# Reading a nanobody interface on a DUF86 protein

A helix glutamate stands out in this site: the starting nanobody meets it with a salt bridge, hydrogen bonds and an aromatic ring. It belongs to the target, a DUF86 domain-containing protein from Thermococci, and lies on a largely helical surface where charged and hydrophobic residues mix.

Target sequence: MKIKELLELVDEAIANVKIAIVSNKQRIFESPHTSWEFTKRSLELEDELDRLNKIKDYLSSFEPEEDAEKKFSKEELEELLEYLTLLREMRTHEF

Starting nanobody: QVQLVESGGGVVQPGRSLRLSCAASGFFLILADTGWYRQAPGKQRELVASIEHLGDSTNYADSVKGRFTISRDNSKNTMYLQMNSLKPEDTAVYYCAKKKGFTPYSTELYWGQGTQVTVSS

Predicted structure:
Amino acid sequence: MKIKELLELVDEAIANVKIAIVSNKQRIFESPHTSWEFTKRSLELEDELDRLNKIKDYLSSFEPEEDAEKKFSKEELEELLEYLTLLREMRTHEF
Amino acid sequence: QVQLVESGGGVVQPGRSLRLSCAASGFFLILADTGWYRQAPGKQRELVASIEHLGDSTNYADSVKGRFTISRDNSKNTMYLQMNSLKPEDTAVYYCAKKKGFTPYSTELYWGQGTQVTVSS
Repeated sequence: MKIKELLELVDEAIANVKIAIVSNKQRIFESPHTSWEFTKRSLELEDELDRLNKIKDYLSSFEPEEDAEKKFSKEELEELLEYLTLLREMRTHEF
Repeated sequence: QVQLVESGGGVVQPGRSLRLSCAASGFFLILADTGWYRQAPGKQRELVASIEHLGDSTNYADSVKGRFTISRDNSKNTMYLQMNSLKPEDTAVYYCAKKKGFTPYSTELYWGQGTQVTVSS
């Protein structure tokens, strides 16, 4: 797997989290009486977004055509891919 | 394989200092949530100090604030615990640990083997 392919997965995860943030903020605006739970969820999603941006910044320090297996251990790469896959499969309406 | 190897423990007099090291392999510290824990005889293992991934945040147990400093050298993939003004109550086996996976909310940890710190006259 190339670093550029890993970055594509990170960008997909970022896009999904951003959509979830927007959707969740709209629910706060539309339903002020239940907004505390949506406010907590927004903070959690912002924390996930911040972590994804840091992962992206680190990966961007490598050449896009480099093999990820040369930069990460097998276990680290598997755990990273598991995380990114979970966030990619996240639906914006499943909080 | 995730591995964490502690070193730098020993027997010291009260008021002295020690520096513990945790050599990490199988992952990069810059992408990890890690920390130091300790376990005194007959007690549960407790958090001493932690670093969030990328070094943005540190946390300390109240009992060690102002005396202990957690740090890391990402180029050496090594985490440190500087322990100053040591007290007999600091006597314990010290462990470094890494949260499993990349989510900030994981509760599962990888552990090192531990290093003994004994503070006595």

All structures and binding effects here are computed, and only experiments could confirm them. Numbering runs sequentially along each chain, without an antibody scheme. Each mutant alters one of the binder's loops (CDR1, CDR2 or CDR3) and is compared with the working design, the best sequence so far.

## Leu54 to Ile

Changing Leu54 to Ile in CDR2 is predicted to worsen binding. Leucine rests against the target's Lys54, while the mutant cannot be placed with confidence. Isoleucine is similar in size but branches closer to the backbone, so shape may matter here. Leucine stays.

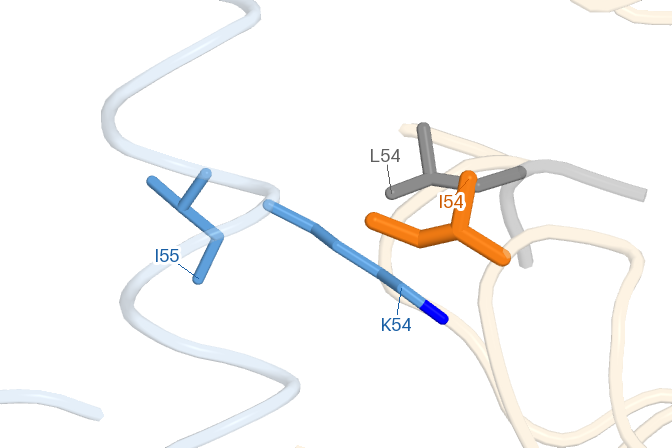
Leu54 to Ile, with the old side chain in gray, the new one in orange, and target residues Lys54 and Ile55 in blue. Throughout, dashed lines are the polar contacts of just the one model drawn; the description keeps to bonds found in a majority of the models.

## Tyr105 to Arg

The CDR3 mutant Tyr105 to Arg underperforms in silico and is dropped. Tyrosine hydrogen-bonds to the target's Asp47. Arginine could in principle pair with that acid, but no reliable pose emerges, suggesting that opposite charge alone cannot replace the tyrosine's fit.

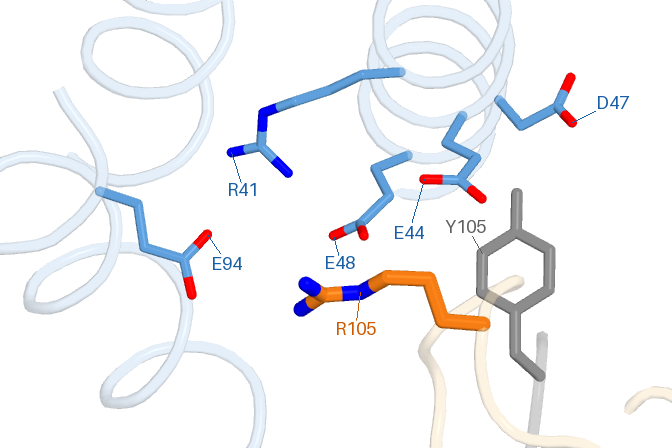
Tyr105 to Arg, shown with target Glu44, Asp47 and Glu48.

## Lys98 to Asn

Computed binding goes down sharply with Lys98 to Asn. This CDR3 lysine forms a salt bridge with the target's Glu79, the glutamate introduced above. The mutant's contacts are uncertain, but asparagine is shorter and neutral, so it probably lacks both the reach and the charge required. Lysine is kept.

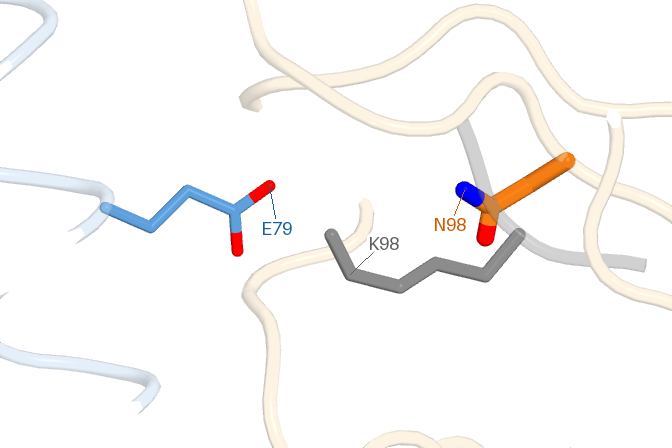
Lys98 to Asn, beside target Glu79.

## Asp33 to Gln

Asp33 to Gln, in CDR1, is expected to hurt. Aspartate pairs with the target's Arg51, a positive charge on a mostly acidic surface. Glutamine gives no dependable pose, and losing the charge pair is the likely cost. The working design retains aspartate.

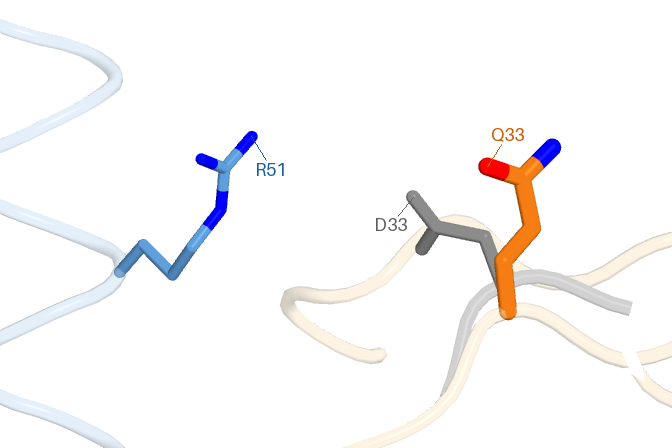
Asp33 to Gln, beside target Arg51.

## Leu54 to Pro

With Leu54 to Pro, the nanobody is predicted to bind worse, so leucine remains. The mutant's placement is unresolved. Proline's compact ring may fail to reproduce leucine's packing against target Lys54, and it could also constrain the CDR2 backbone.

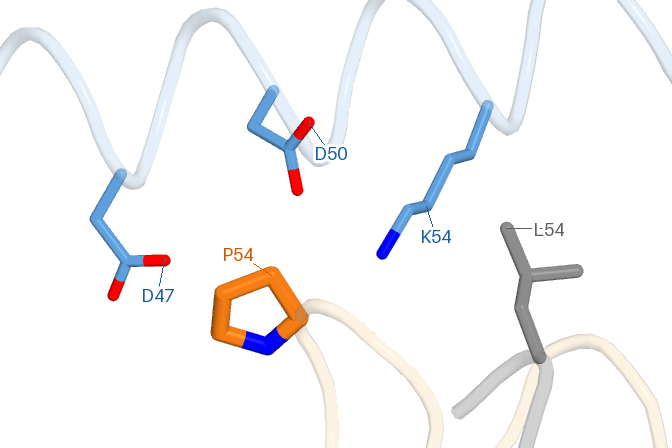
Leu54 to Pro, laid onto the earlier design's pose, with target Asp47, Asp50 and Lys54.

## Gly101 to His

Gly101 to His lowers computed binding and is set aside. The backbone of this CDR3 glycine hydrogen-bonds to target Glu79. An added side chain might disturb that close approach, though there is no trustworthy mutant pose to confirm it.

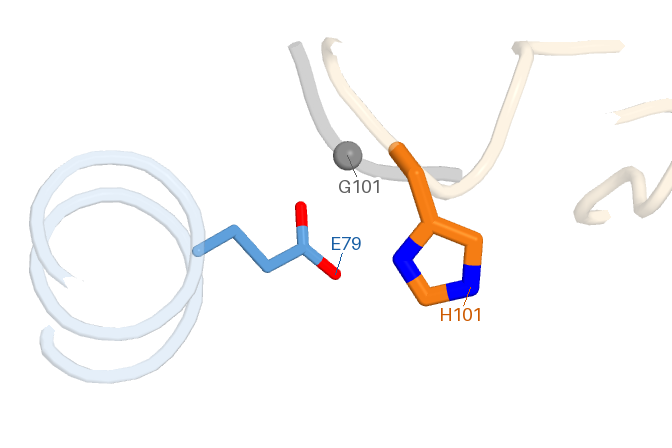
Gly101 to His, overlaid on the earlier design's pose, with target Glu79.

## His53 to Gly

His53 to Gly, in CDR2, outperforms the working design in silico and is carried forward. Histidine only grazes the target's Arg51 and Lys54, and glycine makes no lasting contact. The gains appear next door: binder Glu52 forms a salt bridge with target Lys54, and binder Leu54 reaches target Ile55.

There are costs too. Glu52 approaches the target's like-charged Asp50, and binder Phe28, Ile30 and Phe102 lose packing against target Lys71, Tyr58 and Glu76, respectively. On balance, removing the histidine ring may let its neighbours settle more favorably.

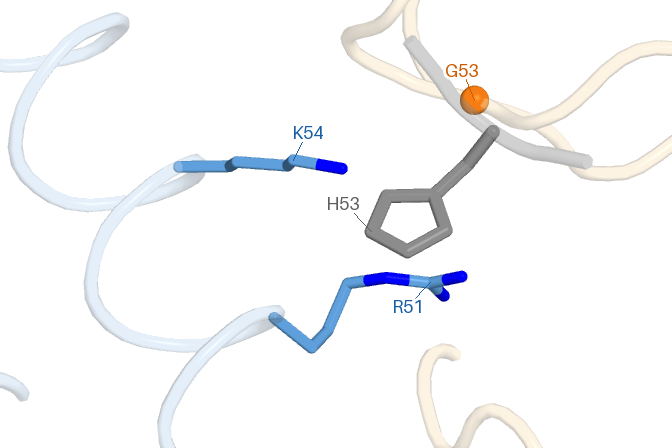
His53 to Gly, shown with target Arg51 and Lys54.

## Phe102 to Ala

The Phe102 to Ala mutant is predicted to bind far worse and is discarded. In CDR3, phenylalanine lies against the target's Glu79, Leu80 and Tyr83, while its backbone hydrogen-bonds to target Arg51. Alanine yields no convincing pose, plausibly because a methyl group covers so little of that surface.

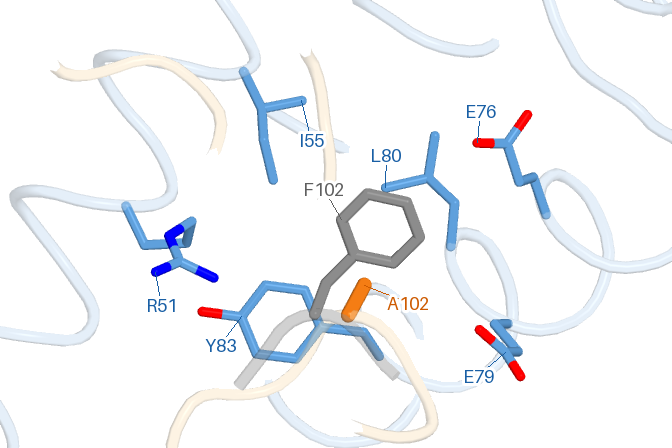
Phe102 to Ala, placed on the earlier design's pose, with target Arg51, Glu79, Leu80 and Tyr83.

## Phe102 to Ile

Phe102 to Ile also sends computed binding steeply down. Isoleucine is hydrophobic, yet the mutant has no well-defined placement. The patch around target Leu80 and Tyr83 seems to prefer a flat ring to a branched chain, and phenylalanine stays.

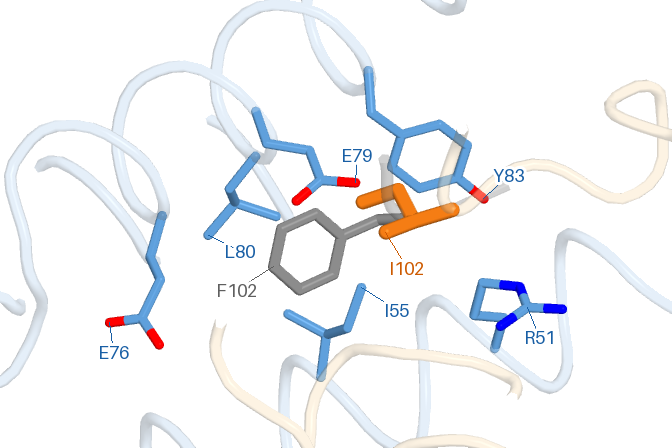
Phe102 to Ile, among target Ile55, Glu79, Leu80 and Tyr83.

## Phe102 to Gln

Substituting Phe102 to Gln is expected to hurt badly, so it is not adopted. Glutamine has length, but its flexible, polar chain is probably a poor replacement for the ring's packing. Its own contacts cannot be assigned reliably.

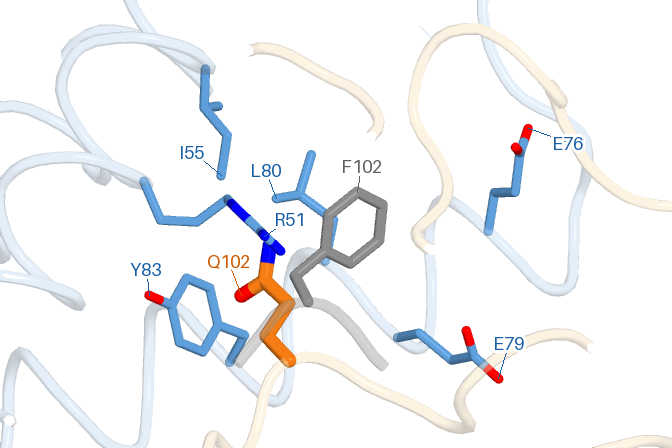
Phe102 to Gln, superimposed on the earlier design's pose, with target Glu79, Leu80 and Tyr83.

## Phe28 to Arg

Computed binding goes up with Phe28 to Arg, which joins the working design. This CDR1 phenylalanine packs against the target's Phe72 and Glu76. Arginine keeps the backbone hydrogen bond to Glu76 and adds hydrogen bonds to target Tyr58 and the backbone of target Lys71. Elsewhere, binder Phe102 gains contact with target Ile55. Where the target's loop meets its helix, a hydrogen-bonding side chain appears more suitable than a nonpolar ring.

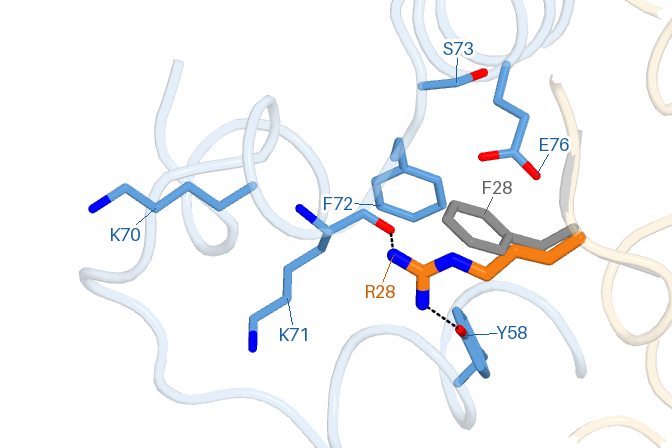
Phe28 to Arg, with target Tyr58, Lys71, Phe72 and Glu76.

## Thr103 to Ser

Thr103 to Ser, in CDR3, is expected to help and is carried forward. Both residues hydrogen-bond to target Glu48 and lean on target Tyr83, so the contacts do not explain the gain. The substitution simply removes a methyl group while preserving the hydroxyl.

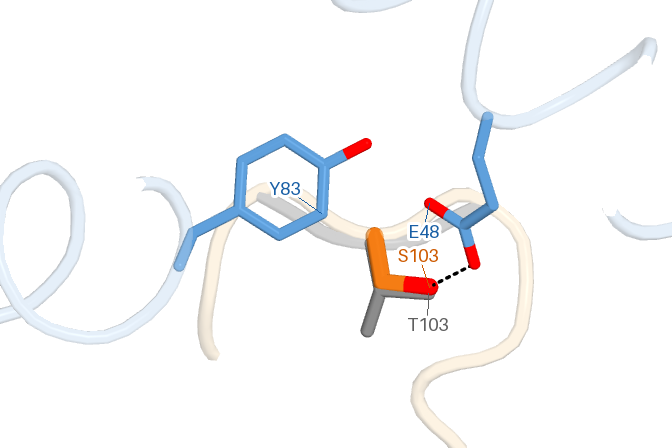
Thr103 to Ser, with target Glu48 and Tyr83.

## Lys100 to Phe

Lys100 to Phe leaves computed binding essentially unchanged. The CDR3 lysine makes only glancing contact with target Glu79, whereas phenylalanine packs against both Glu79 and nearby Glu82. A nonpolar ring probably gains little from these acidic partners, and the working design keeps lysine.

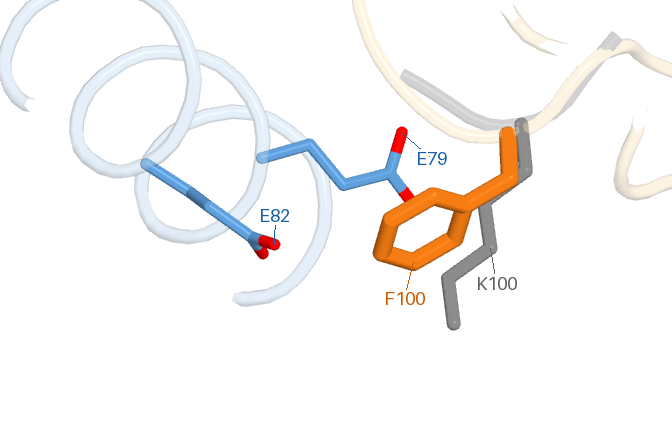
Lys100 to Phe, with target Glu79 and Glu82.

## Phe102 to Tyr

Phe102 to Tyr underperforms in silico. Tyrosine preserves the backbone bond to target Arg51 and the packing against target Ile55, Glu79, Leu80 and Tyr83. It even adds a hydrogen bond to the backbone of target Glu76, a residue that now touches binder Leu31 and loses binder Phe27. Burying a hydroxyl may cost more than the new bond returns. Phenylalanine is retained.

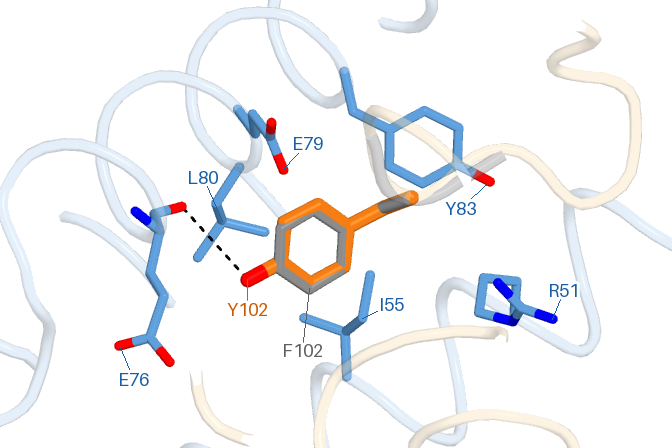
Phe102 to Tyr, among target Ile55, Glu76, Glu79, Leu80 and Tyr83.

## Gly101 to Tyr

A large fall in computed binding follows Gly101 to Tyr. The new ring contacts target Glu82, but the backbone hydrogen bond to target Glu79 disappears. Together with the histidine mutant, this suggests that bulk here interferes with the way CDR3 meets the helix. Glycine stays.

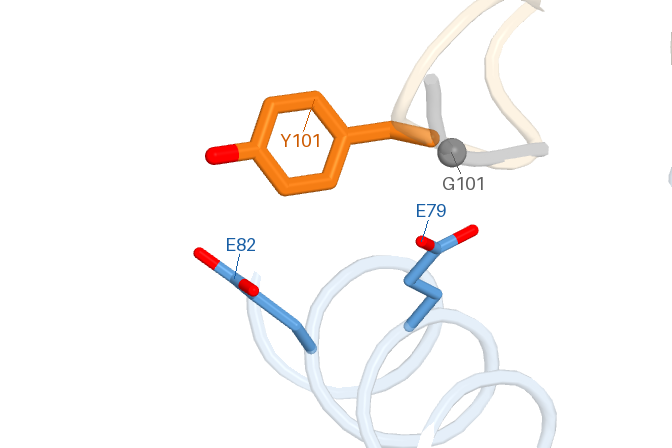
Gly101 to Tyr, with target Glu79 and Glu82.

## Leu54 to Arg

The Leu54 to Arg mutant is predicted to bind much worse and is not kept. In the working design, leucine nestles against the target's Lys54, Ile55 and Tyr58. Arginine instead lies along target Asp47 and Arg51, bringing positive charges together, and the nanobody shifts.

Some contacts form, including a backbone hydrogen bond from binder Gly53 to target Lys54. However, binder Glu52 loses its salt bridge to Arg51, and binder Leu31 leaves target Phe72. Since isoleucine and proline also underperform, losing leucine's fit is the likely common cause, perhaps compounded here by repulsion.

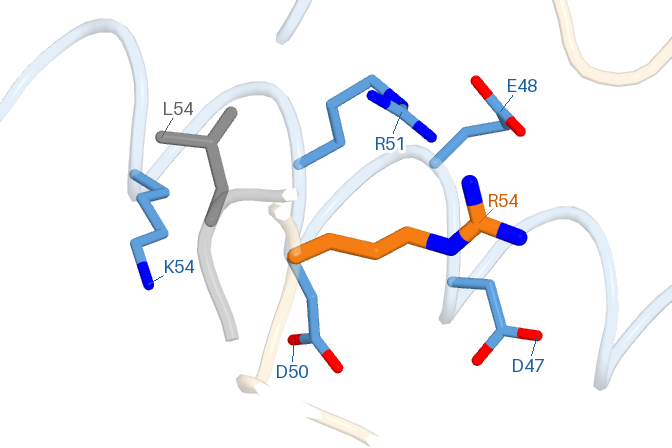
Leu54 to Arg, with the old binder laid onto the new pose, near target Asp47, Arg51 and Lys54.

## Arg28 to Thr

Arg28 to Thr performs about the same in silico, so arginine remains. In the working design, arginine bonds to the backbone of target Lys71 and forms a salt bridge with target Glu76. Threonine trades these for a hydrogen bond to Glu76 and preserves the backbone bond to it, while binder Phe27 loses its packing there. The tie suggests that hydrogen bonding matters more than positive charge at this position.

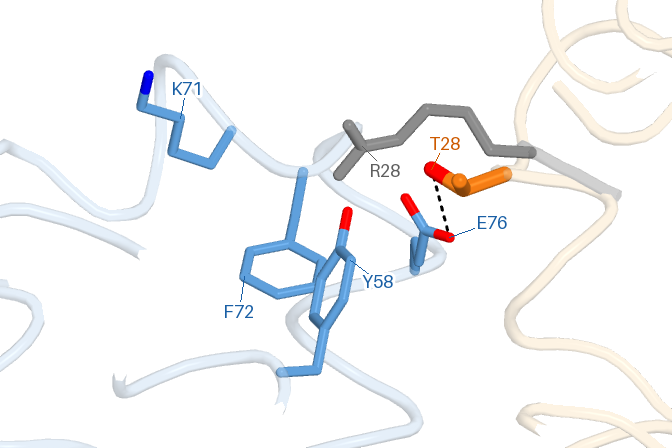
Arg28 to Thr, with target Tyr58, Lys71, Phe72 and Glu76.

## The final design and what the target wants

The best design combines His53 to Gly, Phe28 to Arg and Thr103 to Ser. It is predicted to bind far better than the start, and its interface is modelled with confidence.

Final nanobody: QVQLVESGGGVVQPGRSLRLSCAASGFRLILADTGWYRQAPGKQRELVASIEGLGDSTNYADSVKGRFTISRDNSKNTMYLQMNSLKPEDTAVYYCAKKKGFSPYSTELYWGQGTQVTVSS

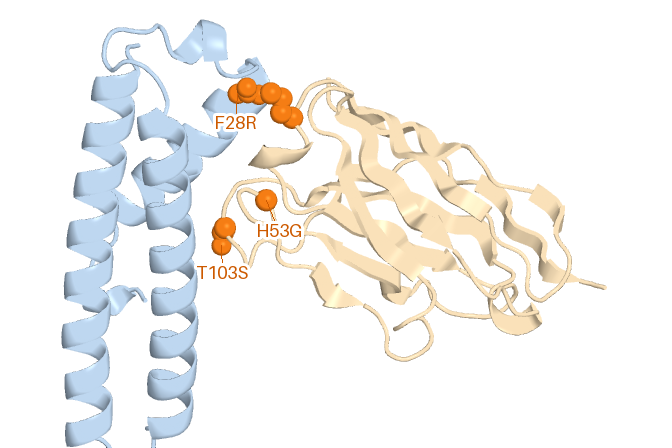
The whole final complex, with the target in pale blue, the binder in pale orange and side chains that differ from the start as orange spheres.

The predictions favor a CDR3 fitted closely around target Glu79, with binder Lys98 supplying positive charge, Gly101 a backbone hydrogen bond, and Phe102 a plain aromatic ring that also covers target Ile55, Leu80 and Tyr83. Nearby, they favor binder Ser103 and Tyr105 as hydroxyl partners for target Glu48 and Asp47.

In the binder's other loops, they favor an acid at position 33 facing target Arg51, a hydrogen-bonding side chain at 28, glycine over histidine at 53, and leucine at 54. They argue against neutralizing Lys98 or Asp33, adding bulk at Gly101, or replacing Phe102 or Leu54 even with close relatives. Nor do they reward positive charge simply because the target surface is acidic: arginine at binder position 54 or 105 is expected to hurt.